Scientist: The target is a DUF1285 domain-containing protein from Shewanella.

Target sequence: MSESSKTADCELAKLTKGAPLCSEDPLFNITTQGDWYYRGERLPNKFARLFSSILHCIDGQYYLITPAEKLRVMVADAALIIVGYEQKEHAFLLDSALETKHKVENVKAFELNDEGIFLELERGLKAKLGRACYYRFINQFIISEN

Starting minibinder: VDEALAELLSRANPGAGRFYRRLSRERERRGDDRPVTLLAWMEAYRARARRRGLAADDPRAAQ

The two are predicted to dock like this:
């Protein structure tokens, strides 16, 4: 079913008192590969990285939050894709595909399910291990203990 | 002008921050002192890239 296409723009325009731009689709999308799109066009990684720094998940919904506005972001799978990690003692230092850095305190932070390996990071952001990182983790912590 | 937003954009690309401040000054000269929002900046930046025949992700779009 084709989704509604103008609601978010229309609601935003009403809130800002500008000319209405009636769109039912969110203006920002993060794909399953972690790529950012604005109105169907790929955002440069530099802007995606910076916008990720103001991205919040509140009650299961993602927003870019500035002092003047709150903009919905549709997230297909996870807000961040983890492409590398380094273990220091019990903690893990994580690198995302956007070149942002994150930390979790121990291996228990990794949640495994049928769809992949996930973590919850700051601002309620859901992160997912990228394919290579996923297999590295499985080999290091799941399979190699056999 | 939203100084936090101008600074955020400048960290991505100094030209992006300069473009944001230019849009703010243009609005002020026309008597509109409302801050340029992120959405308004995105639309203006995107339109500028298209007029110059650049992809939306081309750093030259910001100058």
């Amino acid at each position: 079913m084709s989704e509604s296409s103008k609601t978010a723009d229309c609601e935003l325009a009403k809130l800002t008192k500008g000319a209405p731009l009636c769109s039912e689709d969110p203006l920002f999308n993060i794909t399953t590969q972690g790529d950012w799109y604005y109105r169907g066009e790929r955002l440069p990684n530099k802007f995606a990285r910076l916008f990720s720094s103001i991205l919040h998940c509140i009650d299961g919904q993602y927003y870019l939050i500035t002092p003047a506005e709150k903009l919905r972001v549709m997230v297909a799978d996870a807000a961040l894709i983890i492409v590398g990690y380094e273990q220091k003692e019990h903690a893990f230092l994580l690198d995302s595909a956007l070149e942002t850095k994150h930390k979790v305190e121990n291996v228990k932070a990794f949640e495994l399910n049928d769809e992949g390996i996930f973590l919850e990071l700051e601002r309620g952001l859901k992160a997912k291990l990228g394919r290579a990182c996923y297999y590295r983790f499985i080999n290091q912590f799941i399979i190699s203990e056999n | 002008v939203d100084e936090a937003l101008a600074e955020l954009l400048s960290r991505a690309n100094p030209g992006a921050g300069r473009f944001y401040r230019r849009l703010s000054r243009e609005r002020e000269r026309r008597g509109d002192d409302r801050p340029v929002t992120l959405l308004a900046w995105m639309e203006a930046y995107r339109a500028r890239a298209r007029r110059r025949g650049l992809a939306a992700d081309d750093p030259r779009a910001a100058q």

Colleague: Every structure and outcome here comes from prediction rather than measurement.

Scientist: Does R50→I in the binder strengthen binding to the target?

Colleague: No, predicted binding stays about the same. This helix 3 position gives up its salt bridge to target E41, and isoleucine finds no lasting partner, so the bridge seems dispensable. The starting design remains our reference, the best so far.

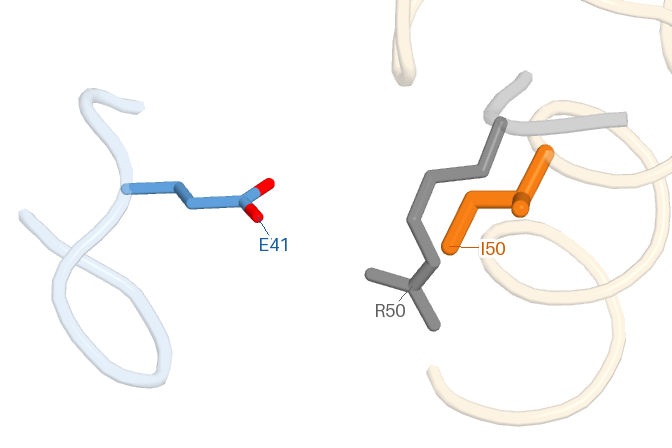
R50→I beside target E41, with the old side chain gray, the new one orange and target residues blue. In every panel, a dashed line is a polar contact in that particular model; the text goes by what most predictions agree on, which may be fewer bonds.

Scientist: I need a binder at least as good as the reference. Does R46→Y clear that bar?

Colleague: Yes, it is predicted to match the reference, without replacing it. Arginine bridges to target E41 but sits near positively charged R39. Tyrosine keeps the packing against target Y38 and rests on E41, so losing both attraction and repulsion may even out.

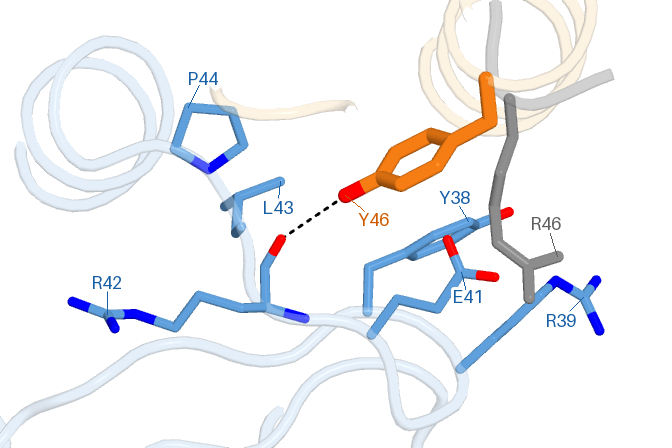
R46→Y with target Y38, R39 and E41.

Scientist: True or false: R34→K would boost the binder's affinity.

Colleague: False; computed affinity stays level. This loop arginine has no stable contact with the target. Lysine comes near the like charge of target K17, at no apparent cost.

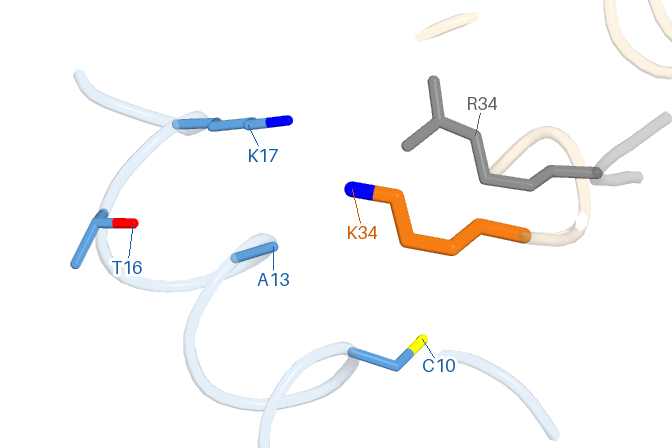
R34→K near target T16 and K17.

Scientist: Could R34→E cost the binder some of its grip?

Colleague: No, the modelled grip stays as before. Glutamate doesn't engage the target either, which probably explains why reversing the charge matters so little.

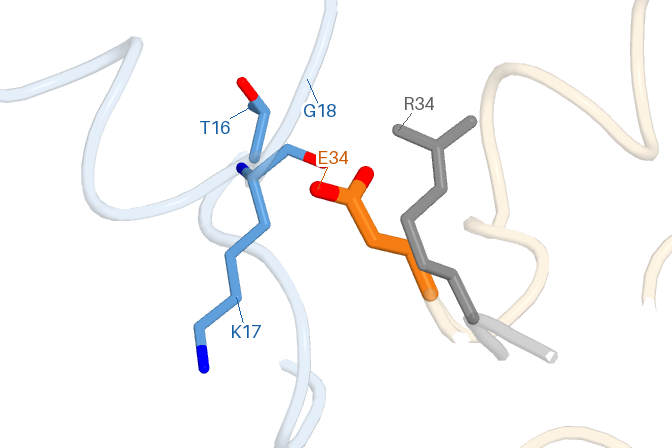
R34→E near target T16, K17 and G18.

Scientist: Is binding preserved with R34→G + W41→F?

Colleague: Yes, essentially preserved in the prediction. Position 34 still lacks a partner. In helix 3, tryptophan lies against target F47, while the smaller phenylalanine only grazes it. Neither substitution is kept.

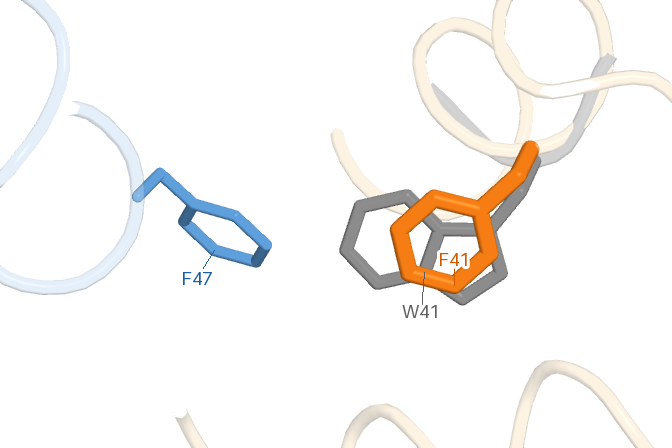
W41→F beside target F47.

Scientist: Does E43→Y weaken binding?

Colleague: Yes, it is predicted to. Glutamate, in helix 3, hydrogen-bonds to target Y38 and forms a salt bridge with R39. The variant can't be placed reliably, but a bulky neutral ring could not keep that charge pairing.

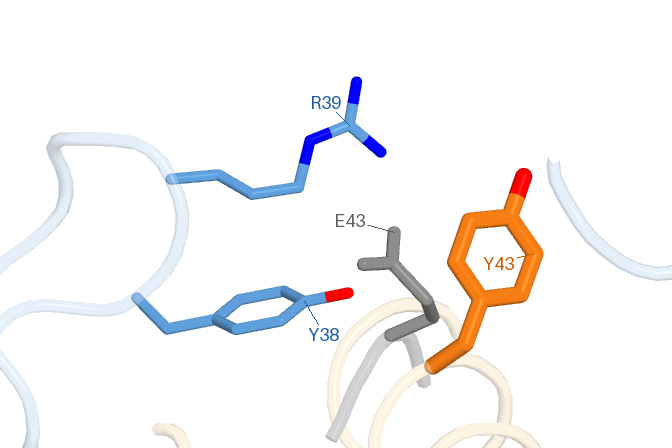
E43→Y with target Y38 and R39.

Scientist: Does A12→R + L39→Y strengthen binding?

Colleague: No, predicted binding gets weaker. Binder A12, in helix 1, touches target L50, and binder L39, in helix 3, nestles against target L27 and Y38. Either larger replacement might crowd its site, but the variant's placement is uncertain and this trial can't separate them.

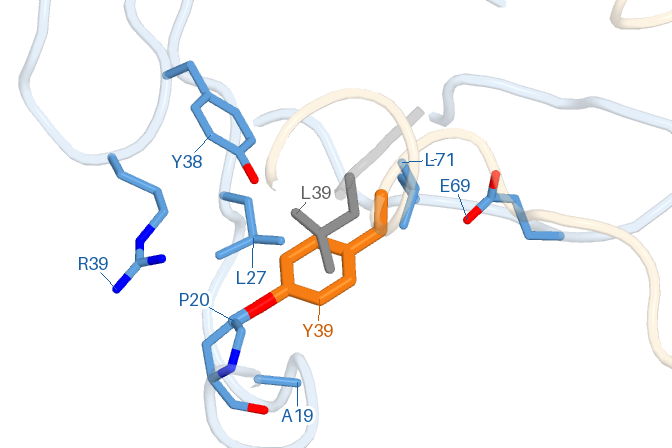
L39→Y among target L27, Y38, E69 and L71.

Scientist: Is the Y45→R variant at least as good as the reference?

Colleague: Yes, it surpasses it in the prediction and becomes the new reference. Tyrosine, in helix 3, leans on target F47, whereas arginine holds no steady contact, so the local contacts don't explain the gain. The binder shifts on the target, which may improve the fit elsewhere.

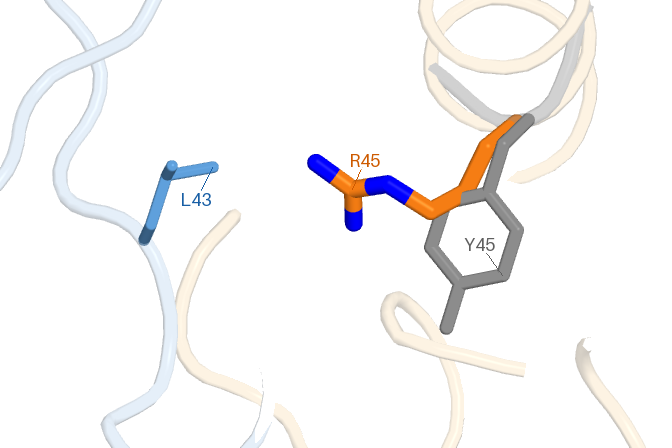
Y45→R near target L43, with the old binder laid onto the new pose.

Scientist: True or false: L39→E would raise affinity.

Colleague: False; computed affinity drops sharply. In the new reference, leucine contacts target L12, L27, Y38 and L71. With glutamate the binder shifts, keeping the backbone hydrogen bond to target E69 but losing this position's contacts with L12 and Y38. A negative charge probably suits neither the hydrophobic patch nor nearby E69.

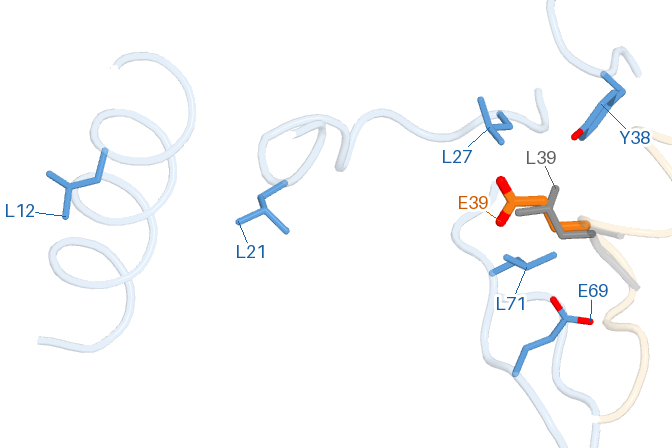
L39→E among target L12, L27, Y38, E69 and L71.

Scientist: Could A44→I cost the binder some grip?

Colleague: Yes, the predicted grip loosens greatly. This helix 3 alanine just brushes target S4 and A8. Branched isoleucine may not fit, though the variant yields no dependable pose to confirm that.

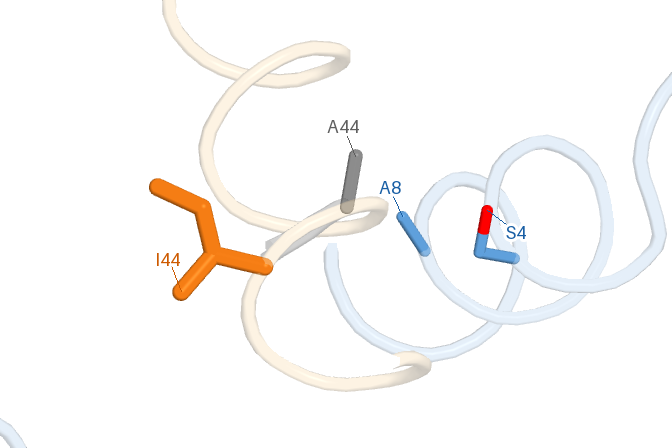
A44→I near target S4 and A8, with the variant laid onto the reference pose.

Scientist: Is binding preserved with A40→I?

Colleague: No, it's predicted to be much reduced. This alanine, one helical turn earlier, lightly touches target A8 and L12. Crowding is again plausible, but where the isoleucine ends up is unclear.

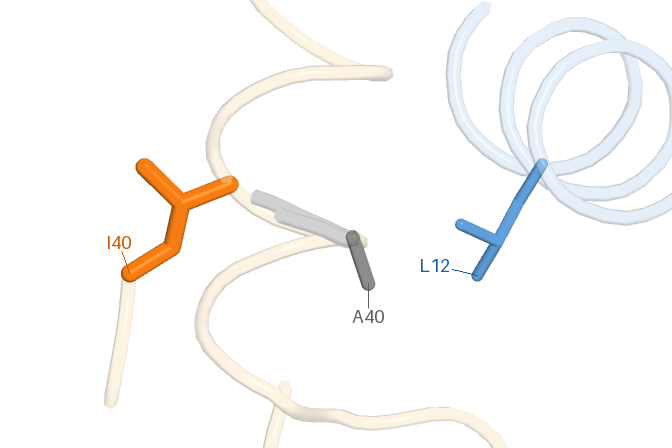
A40→I near target L12, with the variant laid onto the reference pose.

Scientist: Does E43→D weaken binding?

Colleague: No, modelled binding looks unaffected, and the reference stands. The shorter aspartate loses packing against target A8, L15 and R39, and no longer sits close to negative E11. It keeps the hydrogen bond to target Y38 and the salt bridge to R39, suggesting that these polar links matter most.

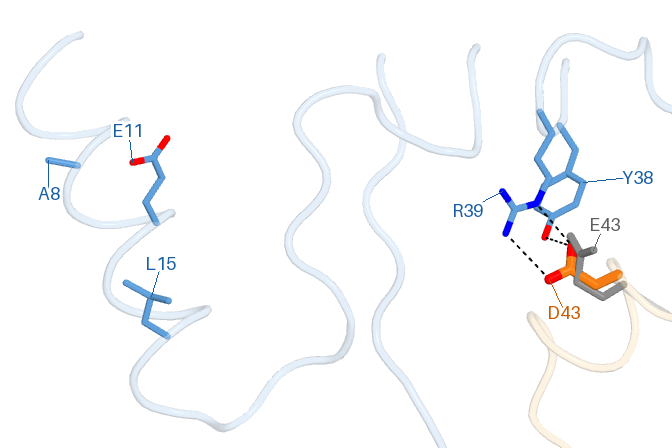
E43→D with target A8, E11, L15, Y38 and R39.

Scientist: Does L9→M + E43→I strengthen binding?

Colleague: No, predicted binding gets far weaker, with no trustworthy pose. Binder L9, in helix 1, only skims target L50 and F51. Isoleucine at 43 can't make the polar links to target Y38 and R39, a likely cause, though the methionine may contribute.

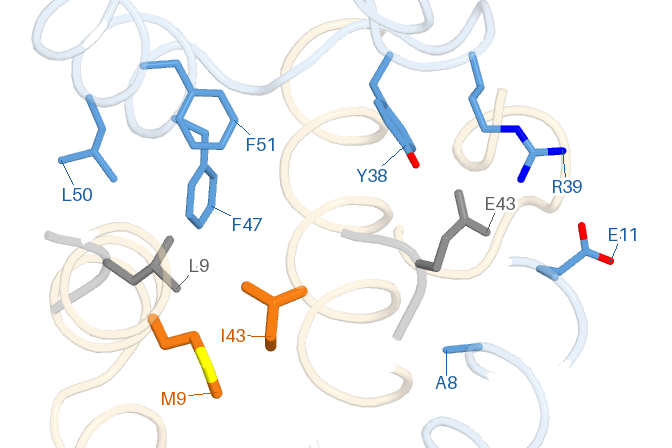
L9→M + E43→I with target Y38, R39, L50 and F51, the variant laid onto the reference pose.

Scientist: I need to at least match the reference. Does L8→F + W41→Y clear that bar?

Colleague: Yes, by a wide predicted margin, and both substitutions enter the reference. In helix 1, phenylalanine keeps leucine's contacts with target L50 and I54 and adds F51. Tyrosine rests on target F47, as tryptophan does. Binder A12 also gains target K46, while binder L39 loses target L27. Fuller hydrophobic packing may explain the gain, but neither substitution can be credited alone.

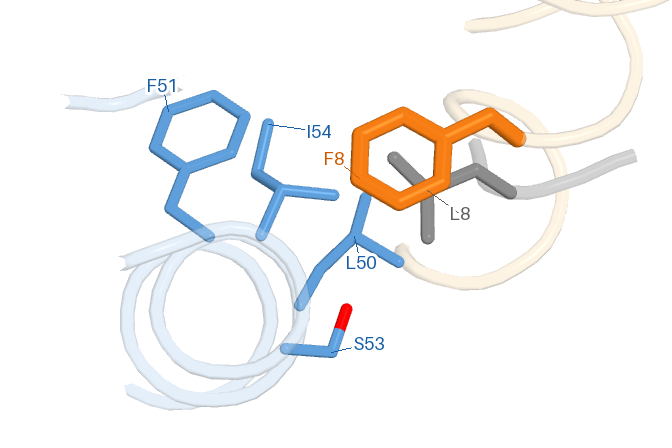
L8→F with target L50, F51, S53 and I54.

Scientist: True or false: Y41→I would boost affinity.

Colleague: False; expected affinity falls steeply. Isoleucine loses the contact with target F47, although binder N13 now reaches that residue. Tryptophan, tyrosine and even the loosely touching phenylalanine appear tolerated at 41, so the position seems to favor an aromatic ring.

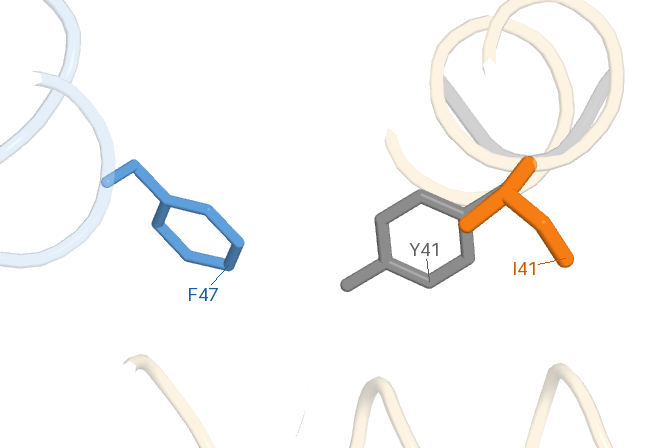
Y41→I beside target F47.

Scientist: Could A62→D cost the binder some of its grip?

Colleague: No, the predicted grip tightens, and the substitution is kept. Alanine, in the binder's tail, has no stable partner, while aspartate settles against target F47 and binder D57 gains contact with target P44. An acid is no obvious match for a phenyl ring, so the benefit may come from how the tail sits.

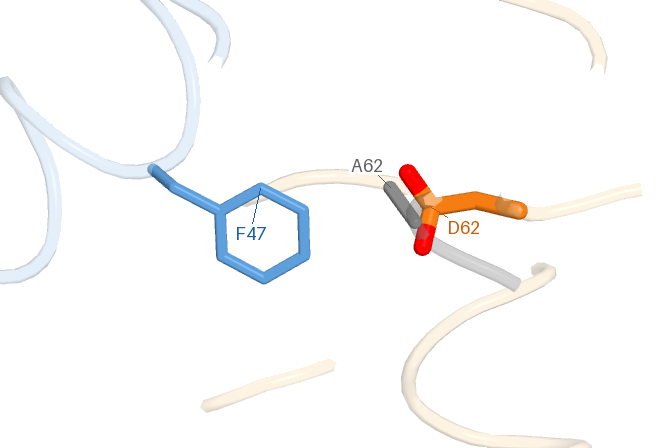
A62→D beside target F47.

Scientist: Which design is best overall?

Colleague: The one carrying L8→F + W41→Y + Y45→R + A62→D. It is predicted to bind far better than the start, with a confidently modelled interface.

Its sequence: VDEALAEFLSRANPGAGRFYRRLSRERERRGDDRPVTLLAYMEARRARARRRGLAADDPRADQ

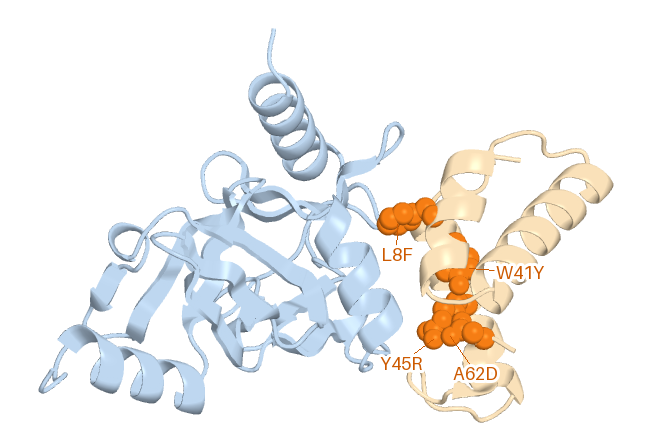
The final complex, with the target pale blue, the binder pale orange and side chains that differ from the start as orange spheres.

Scientist: What does this target want from a binder?

Colleague: The predictions favor a hydrophobic center with a polar anchor. Binder F8 covers target L50, F51 and I54, while binder L38, L39 and M42 cover a patch including target Y38, F51 and L71, though positions 38 and 42 are untested. Target F47 is surrounded by binder residues including Y41, D62 and, in the final model, R45.

They favor an aromatic ring at binder position 41, best seen as tyrosine paired with F8, along with arginine at 45 and aspartate at 62. Position 43 calls for glutamate or aspartate to engage target Y38 and R39. Binder positions 34, 46 and 50 tolerate the substitutions tried on the starting design. The predictions argue against a negative charge at 39, losing the acid at 43, and isoleucine in place of the ring at 41 or the small alanines at 40 and 44.